The target was the Rap1a immunity protein domain-containing protein of Magnetovibrio blakemorei, possibly just one domain of it: MMQLCKDEISYCLAFISGFREGVMLSVGVANNLKSEGDKFGEIVIGCPPVDVENGLLFMVWKKYMESHPEDLRKFPGITLSYALSEVFPCKTP

The starting binder was a nanobody, numbered here sequentially along its chain: EVQLVESGGGVVQPGGSLRLSCAASGSDSSFLLMAWYRQAPGKQRELVALISRKGFIVSADSVKGRFTISRVNAKDTVYLQMNSLRPEDTALYYCYMVVRGYYGNYSYWGQGTLVTVSS

Co-folded model of the target and the binder:
Amino acid sequence: MMQLCKDEISYCLAFISGFREGVMLSVGVANNLKSEGDKFGEIVIGCPPVDVENGLLFMVWKKYMESHPEDLRKFPGITLSYALSEVFPCKTP
Amino acid sequence: EVQLVESGGGVVQPGGSLRLSCAASGSDSSFLLMAWYRQAPGKQRELVALISRKGFIVSADSVKGRFTISRVNAKDTVYLQMNSLRPEDTALYYCYMVVRGYYGNYSYWGQGTLVTVSS
Repeated sequence: MMQLCKDEISYCLAFISGFREGVMLSVGVANNLKSEGDKFGEIVIGCPPVDVENGLLFMVWKKYMESHPEDLRKFPGITLSYALSEVFPCKTP
Repeated sequence: EVQLVESGGGVVQPGGSLRLSCAASGSDSSFLLMAWYRQAPGKQRELVALISRKGFIVSADSVKGRFTISRVNAKDTVYLQMNSLRPEDTALYYCYMVVRGYYGNYSYWGQGTLVTVSS
């Protein structure tokens, strides 16, 4: 996955955009089913500001992967989830 | 509402140094992330460096080893120490912060401070 970003950064920016939109869709569905969709979204991607640039999120994700080589075999959505949750927690501990 | 004010820009010769600062006002808030962006004339705005609340730092490859971002936790202030300045570093530098709010996290931008590197 990170190798594809070296060939074409726009591929990974599009992945981030699709991931965020997919989570927002899932939150909406869960809320319509009264299944605490907002809490689900907070667990999956933390709370990045709605207007944060995907380029910033990509740099956070890239740095996370550089610091966590043990995660290189994990699915890209999982590692993006971990990276965003670390930097953008939703609540004070 | 949070307002960000940058300072420290100016004109400097190649090889020189500048220190930018950005102070936040309007809120006694937890800052999650503080960053510097820059935009040169005719170019897209780019991230220069960021620092998270816990000290996670990312810098653009073009400034690694020359620019250092830092913050003081007791103050709502972020700094950018710029060393070994080059003409291509000439740009309007913007402060950007993510602040924890009651209804979620919010982004704020400063107005920018101009850095000119020329002889």

The site on the target combined helical residues, including L56, M59, V60, K63, Y64 and V87, with two loop stretches. One presented C47, P49 and the acidic D51 and E53, and the other ran from F88 to K91. Every structure and outcome we will see came from a model's prediction, and none from a laboratory measurement.

Each design was built on the best one so far, which we will call the reference, and compared with it. Substitutions always refer to the binder.

## Design 1: I57T and Y106H

We began at the edge of the interface, where I57 in CDR2 grazed the target's K63 and Y106 in CDR3 grazed its P49. With I57T and Y106H, the predicted association was on par with the reference, which stayed in place.

Both new residues kept those faint contacts. With so little of either side chain engaged, there was probably little to gain or lose.

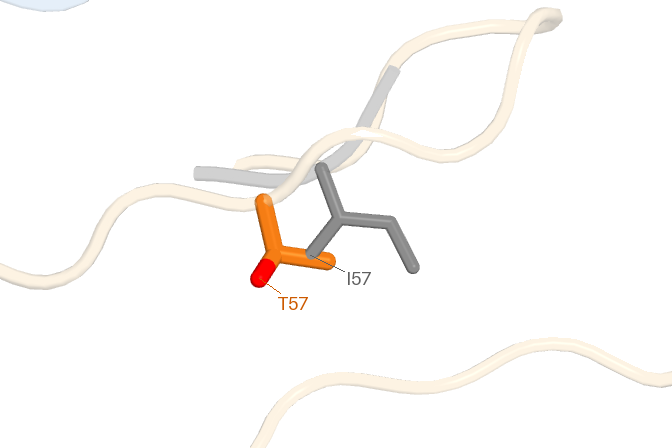
I57T, with the old side chain gray and the new one orange; target residues, blue in these close-ups, are too distant to appear here. Each close-up shows one of several predicted models, with close polar atoms joined by dashes; the text follows the consensus of the predictions, so the two can differ.

## Design 2: Y96T and Y106W

Next came Y96T and Y106W, both in CDR3. Y96 had rested against the target's L56, while Y106 only skimmed P49. The modelled interface was much less stable, and the pair was dropped.

The model could no longer place the binder with confidence. Threonine may have been too short to cover L56, although the bulky tryptophan could also have been responsible.

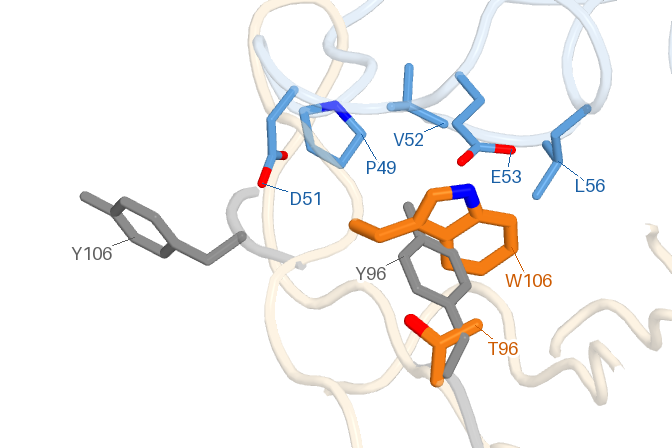
Y96T and Y106W, overlaid on the reference pose, with target P49, D51, V52, E53 and L56.

## Design 3: F56M and Y106E

F56 in CDR2 lay across the target's V60, K63 and V87. It was changed through F56M, alongside Y106E near P49. Predicted affinity rose, and this design became the reference.

M56 kept the old contacts and also reached the target's Y64, while E106 stayed peripheral. A flexible, nonpolar chain may fit between these helical side chains more easily than a rigid ring, though the two substitutions were not separated.

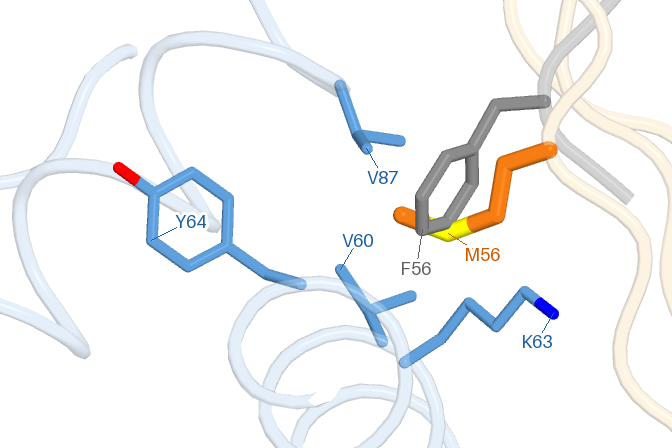
F56M among target V60, K63, Y64 and V87.

## Design 4: L33F and S107Y

L33 in CDR1 sat against the target's L56 and F88, and S107 in CDR3 touched P49 and hydrogen-bonded to D51. The L33F, S107Y form was predicted to grip far less tightly and was set aside.

No reliable binding arrangement emerged. Both substitutions put an aromatic ring where a smaller residue already met the target, so crowding at either position was plausible.

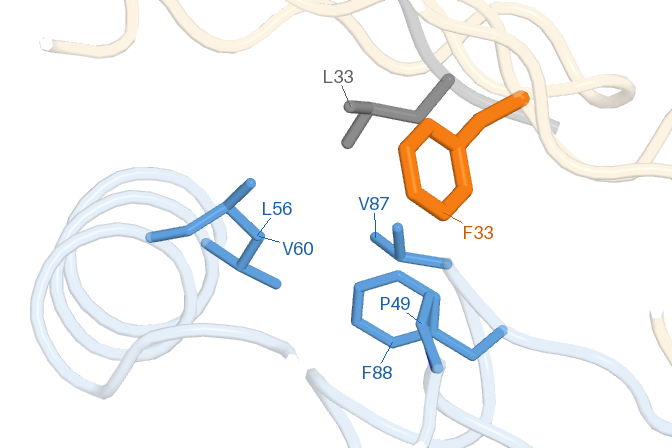
L33F with target P49, L56, V60, V87 and F88.

## Design 5: V58A and R100Q

V58 in CDR2 contacted the target's M59 and K63, and R100 in CDR3 hydrogen-bonded to the backbone of C90. The V58A, R100Q variant behaved as an improved binder in the prediction and took over as the reference.

A58 kept valine's partners, Q100 lay against K91, and the binder's L50 now reached M59. The smaller alanine may have let the helix settle closer, and glutamine removed a positive charge beside a target lysine. Either could have helped.

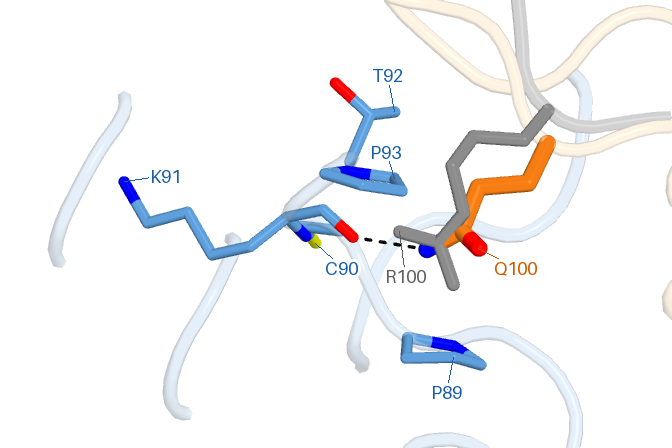
R100Q beside target P89, C90, K91, T92 and P93.

## Design 6: A35T and S52D

A35 in CDR1 just reached the target's L56, and S52 in CDR2 just reached V87. For A35T with S52D, the model expected binding to fall sharply, so neither was kept.

The binder's position became uncertain. These small residues faced nonpolar surface, where threonine might lack room and aspartate would pay a price for shedding its water. A light contact evidently did not guarantee freedom to substitute.

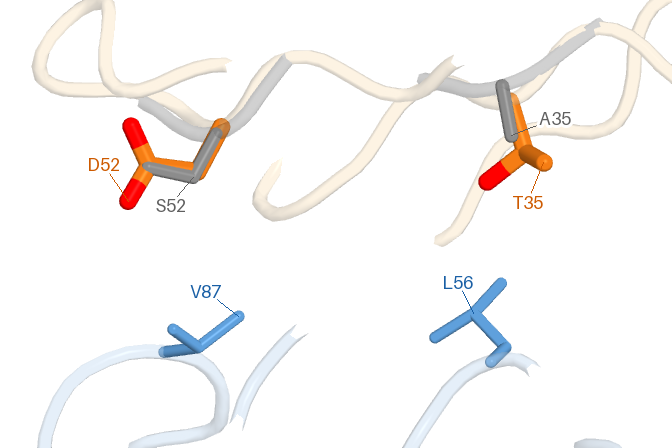
S52D and A35T, overlaid on the reference pose, with target L56 and V87.

## Design 7: L32V and L33V

In CDR1, L32 leaned on the target's P89, and L33 on L56 and F88. With L32V and L33V, the computed association was about as favorable as before, and the reference stood.

Both valines contacted F88, giving up P89 and L56, while the binder's S52 closed onto V87. This patch seemed to accept smaller aliphatic residues through modest repacking.

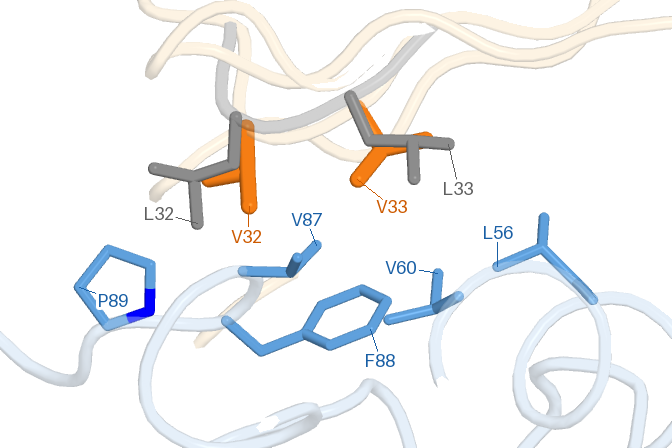
L33V and L32V with target L56, V60, V87, F88 and P89.

## Design 8: M56F and Y102P

M56F restored the original ring at the position facing the target's V60, K63, Y64 and V87. It came with Y102P, at a CDR3 residue that had no lasting target contact. The predicted interface was less stable, and the design was discarded.

F56 lost Y64, and P102 only brushed K91. That was consistent with methionine fitting better, but proline could also have restricted the loop's shape.

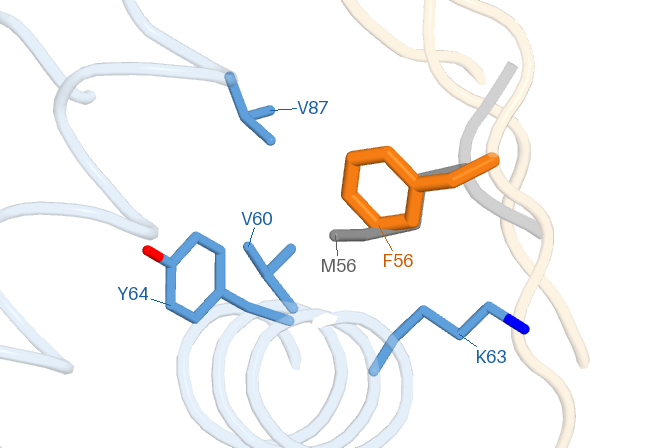
M56F against target V60, K63, Y64 and V87.

## Design 9: F31V and E106F

Neither F31 in CDR1 nor E106 in CDR3 held a persistent contact with the target in the reference. Through F31V and E106F, the expected affinity rose, and both were carried forward.

V31 still made no regular contact, and F106 only grazed P49, so the contacts did not explain the gain. Removing a negative charge from a loop facing the target's acidic D51 and E53 was one possibility.

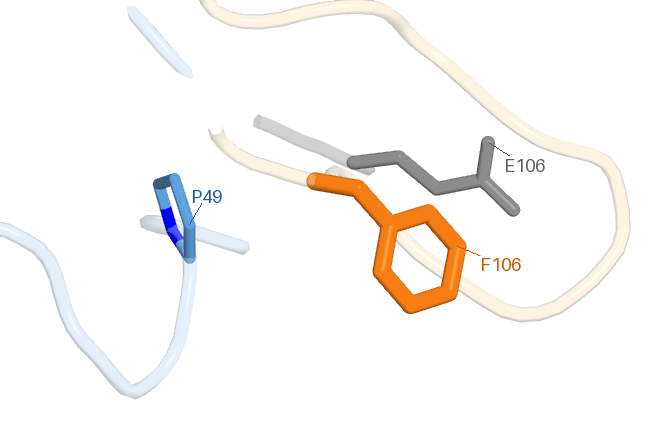
E106F near target P49.

## Design 10: R53K and I57W

Back in CDR2, R53 lightly touched the target's P89, and I57 its K63. The R53K, I57W form was modelled as gripping about as tightly, leaving the reference unchanged.

K53 had no stable partner, and W57 remained marginal. The binder's Y37 gained a hydrogen bond to E53, while M56 lost Y64 and V87. Having accepted both threonine and tryptophan, position 57 probably pointed mostly away from the target.

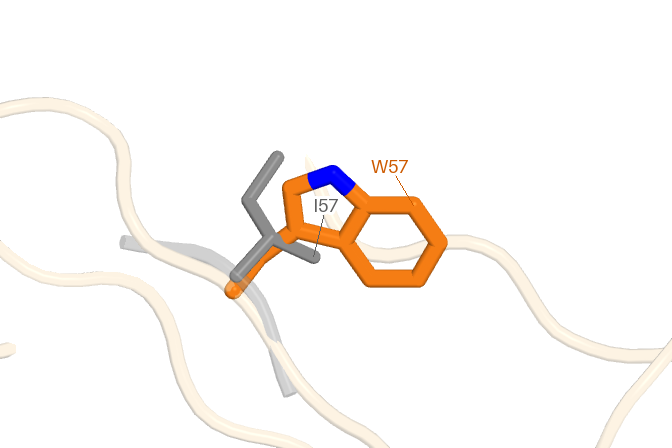
I57W, with no target residue near enough to be drawn.

## Design 11: G101V and N105T

In CDR3, G101 skimmed the target's K91, and N105 hydrogen-bonded to the backbones of C47 and P89. Variant G101V, N105T behaved much like the reference in the model and was not adopted.

V101 stayed at the margin, and T105 kept the bond to C47 but lost the one to P89. A short polar residue holding C47 therefore appeared sufficient.

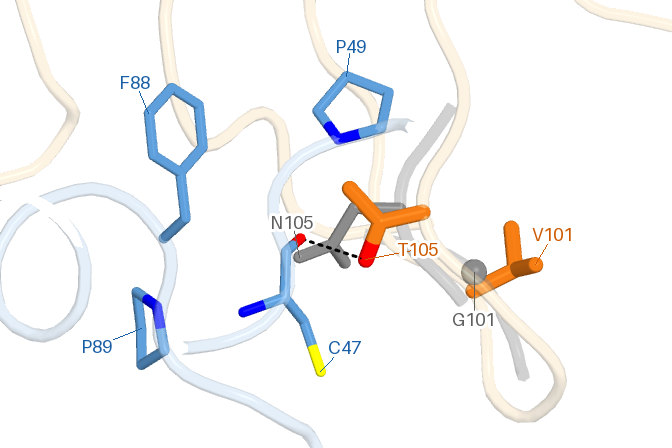
N105T and G101V with target C47, P49, F88 and P89.

## Design 12: L32I and S107Q

L32I altered the residue resting on the target's P89, and S107Q altered the one hydrogen-bonded to D51. The model expected binding to hold, and we kept the reference.

I32 shifted to F88. Q107 lay against P49 and D51, bonding to both the side chain and backbone of D51, while the binder's L50 lost L56. The gains and losses may simply have cancelled.

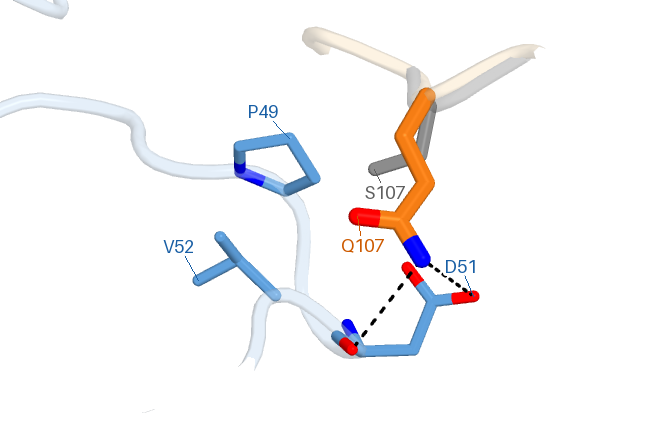
S107Q beside target P49, D51 and V52.

## Design 13: V98K and S107G

V98 in CDR3 was nestled against the target's P49 and F88, and S107 supplied its hydrogen bond to D51. With V98K and S107G, the predicted association was strongly disfavored, and both were left behind.

The model settled on no convincing complex. Lysine would have brought a charge into a nonpolar spot, which seemed the likelier problem, but glycine also removed the hydroxyl and could have loosened the loop.

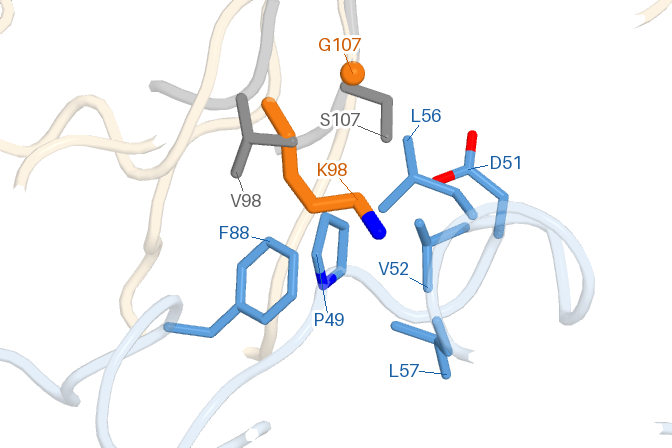
S107G and V98K, overlaid on the reference pose, with target P49, D51, V52, L56, L57 and F88.

## Design 14: L33F and Y96F

L33F returned, this time with Y96F. Both original residues contacted the target's L56, and L33 also met F88. The computed interface was far less stable, so the reference remained.

F33 spread onto V60 and V87 as well, F96 kept L56, and the binder's L50 lost L56. The larger ring at 33 may have disturbed the packing around it. Both designs with L33F had fared badly, but so had both that replaced Y96, so the missing hydroxyl was also a suspect.

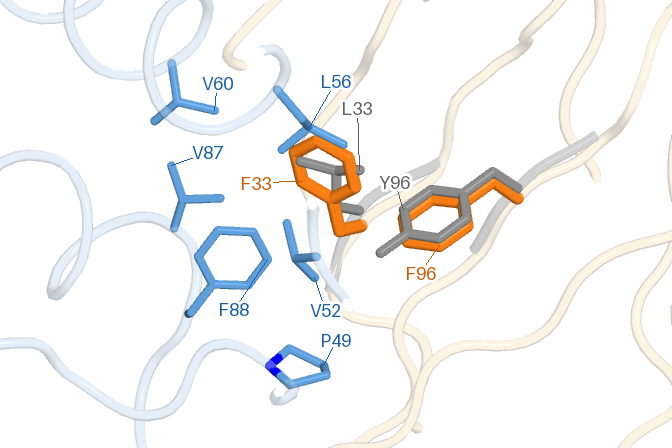
L33F and Y96F with target P49, V52, L56, V60, V87 and F88.

## Design 15: G101S and S107R

G101S changed the glycine bordering the target's K91, and S107R replaced the serine bonded to D51. Predicted affinity held roughly steady, and the reference was retained.

S101 remained peripheral. R107 formed salt bridges with D51 and E53, and the binder's Y37 and Y96 hydrogen-bonded to E53, although L50 again lost L56. Exposed salt bridges compete with water, which may be why this good charge match brought no clear benefit.

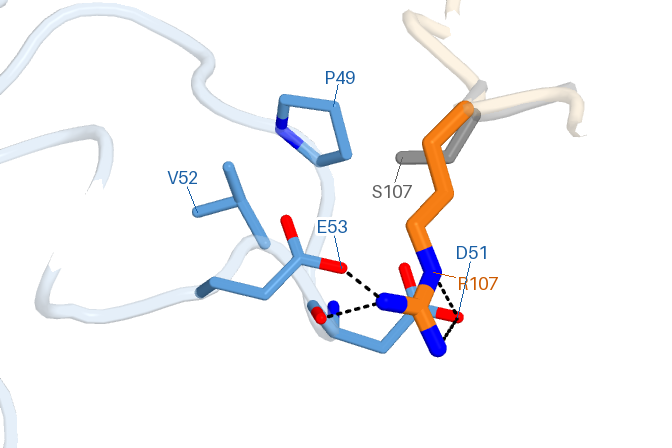
S107R with target P49, D51, V52 and E53.

## Design 16: M56F and Q100R

M56F and Q100R restored two starting residues. M56 had covered the target's V60, K63, Y64 and V87, and Q100 had hydrogen-bonded to the backbone of P89. This form was predicted to grip much less tightly and was rejected.

Yet F56 kept all of methionine's partners, including Y64, and R100 added contacts along C90, K91 and T92. The contacts alone did not account for the drop. A poorer fit of the ring, or arginine's charge beside K91, might have done so.

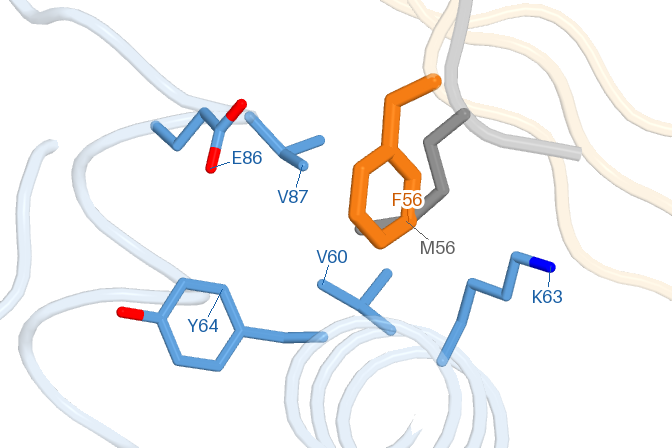
M56F among target V60, K63, Y64, E86 and V87.

## Design 17: G101I and S107R

G101I, at the fringe near the target's K91, was paired with S107R, at the serine bonded to D51. In the prediction, this variant behaved as a near equivalent of the reference and did not replace it.

I101 hardly engaged K91, and R107 again bridged D51 and E53. Position 101 thus seemed tolerant, and arginine at 107 acceptable without being an advantage.

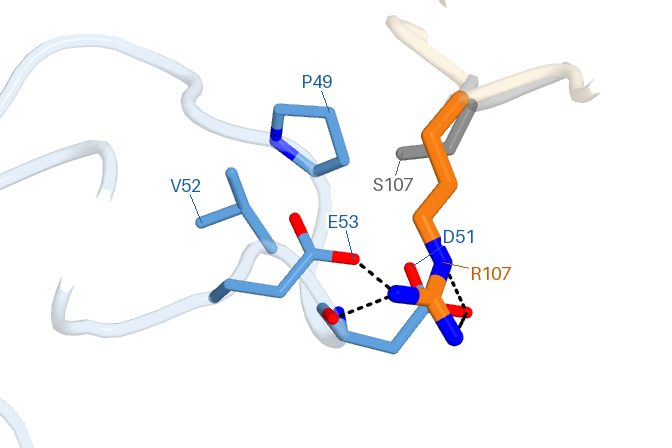
S107R alongside target P49, D51, V52 and E53.

## What the predictions favored

The best overall was design 9, carrying F31V, F56M, V58A, R100Q and Y106F relative to the start. It had a confidently modelled interface and was predicted to bind far better than the starting nanobody.

Its sequence was: EVQLVESGGGVVQPGGSLRLSCAASGSDSSVLLMAWYRQAPGKQRELVALISRKGMIASADSVKGRFTISRVNAKDTVYLQMNSLRPEDTALYYCYMVVQGYYGNFSYWGQGTLVTVSS

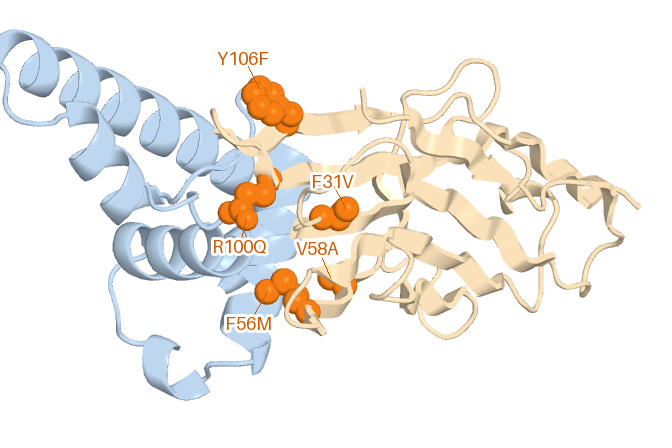
The final complex, with the target pale blue, the binder pale orange and the side chains that differ from the start as orange spheres.

Because substitutions came in pairs, preferences at single positions remained inferences. The predictions favored nonpolar cover over the target's L56, M59, P49 and F88, supplied by the binder's L33, Y37, L47, L50, Y96 and V98. Position 33 suited a leucine or valine, and 96 was best left as tyrosine. Against the helices, they favored flexible methionine at 56 and small alanine at 58.

Around that core, the favored design used neutral polar residues: Q100 and N105 for the target's backbone at P89 and C47, and S107 for D51, where glutamine or arginine also served. The binder's framework R45, never varied, paired with the target's E53. Positions 57 and 101 were permissive.

The predictions argued against phenylalanine at 33 or 56, a return to arginine at 100, charges at 52 or 98, and extra bulk at 35. Tyrosine or glycine at 107, tryptophan at 106 and proline at 102 also appeared only in weaker predicted binders. Above all, this target seemed to want a well-fitted nonpolar core with a polar rim, and extra contacts alone did not raise predicted affinity.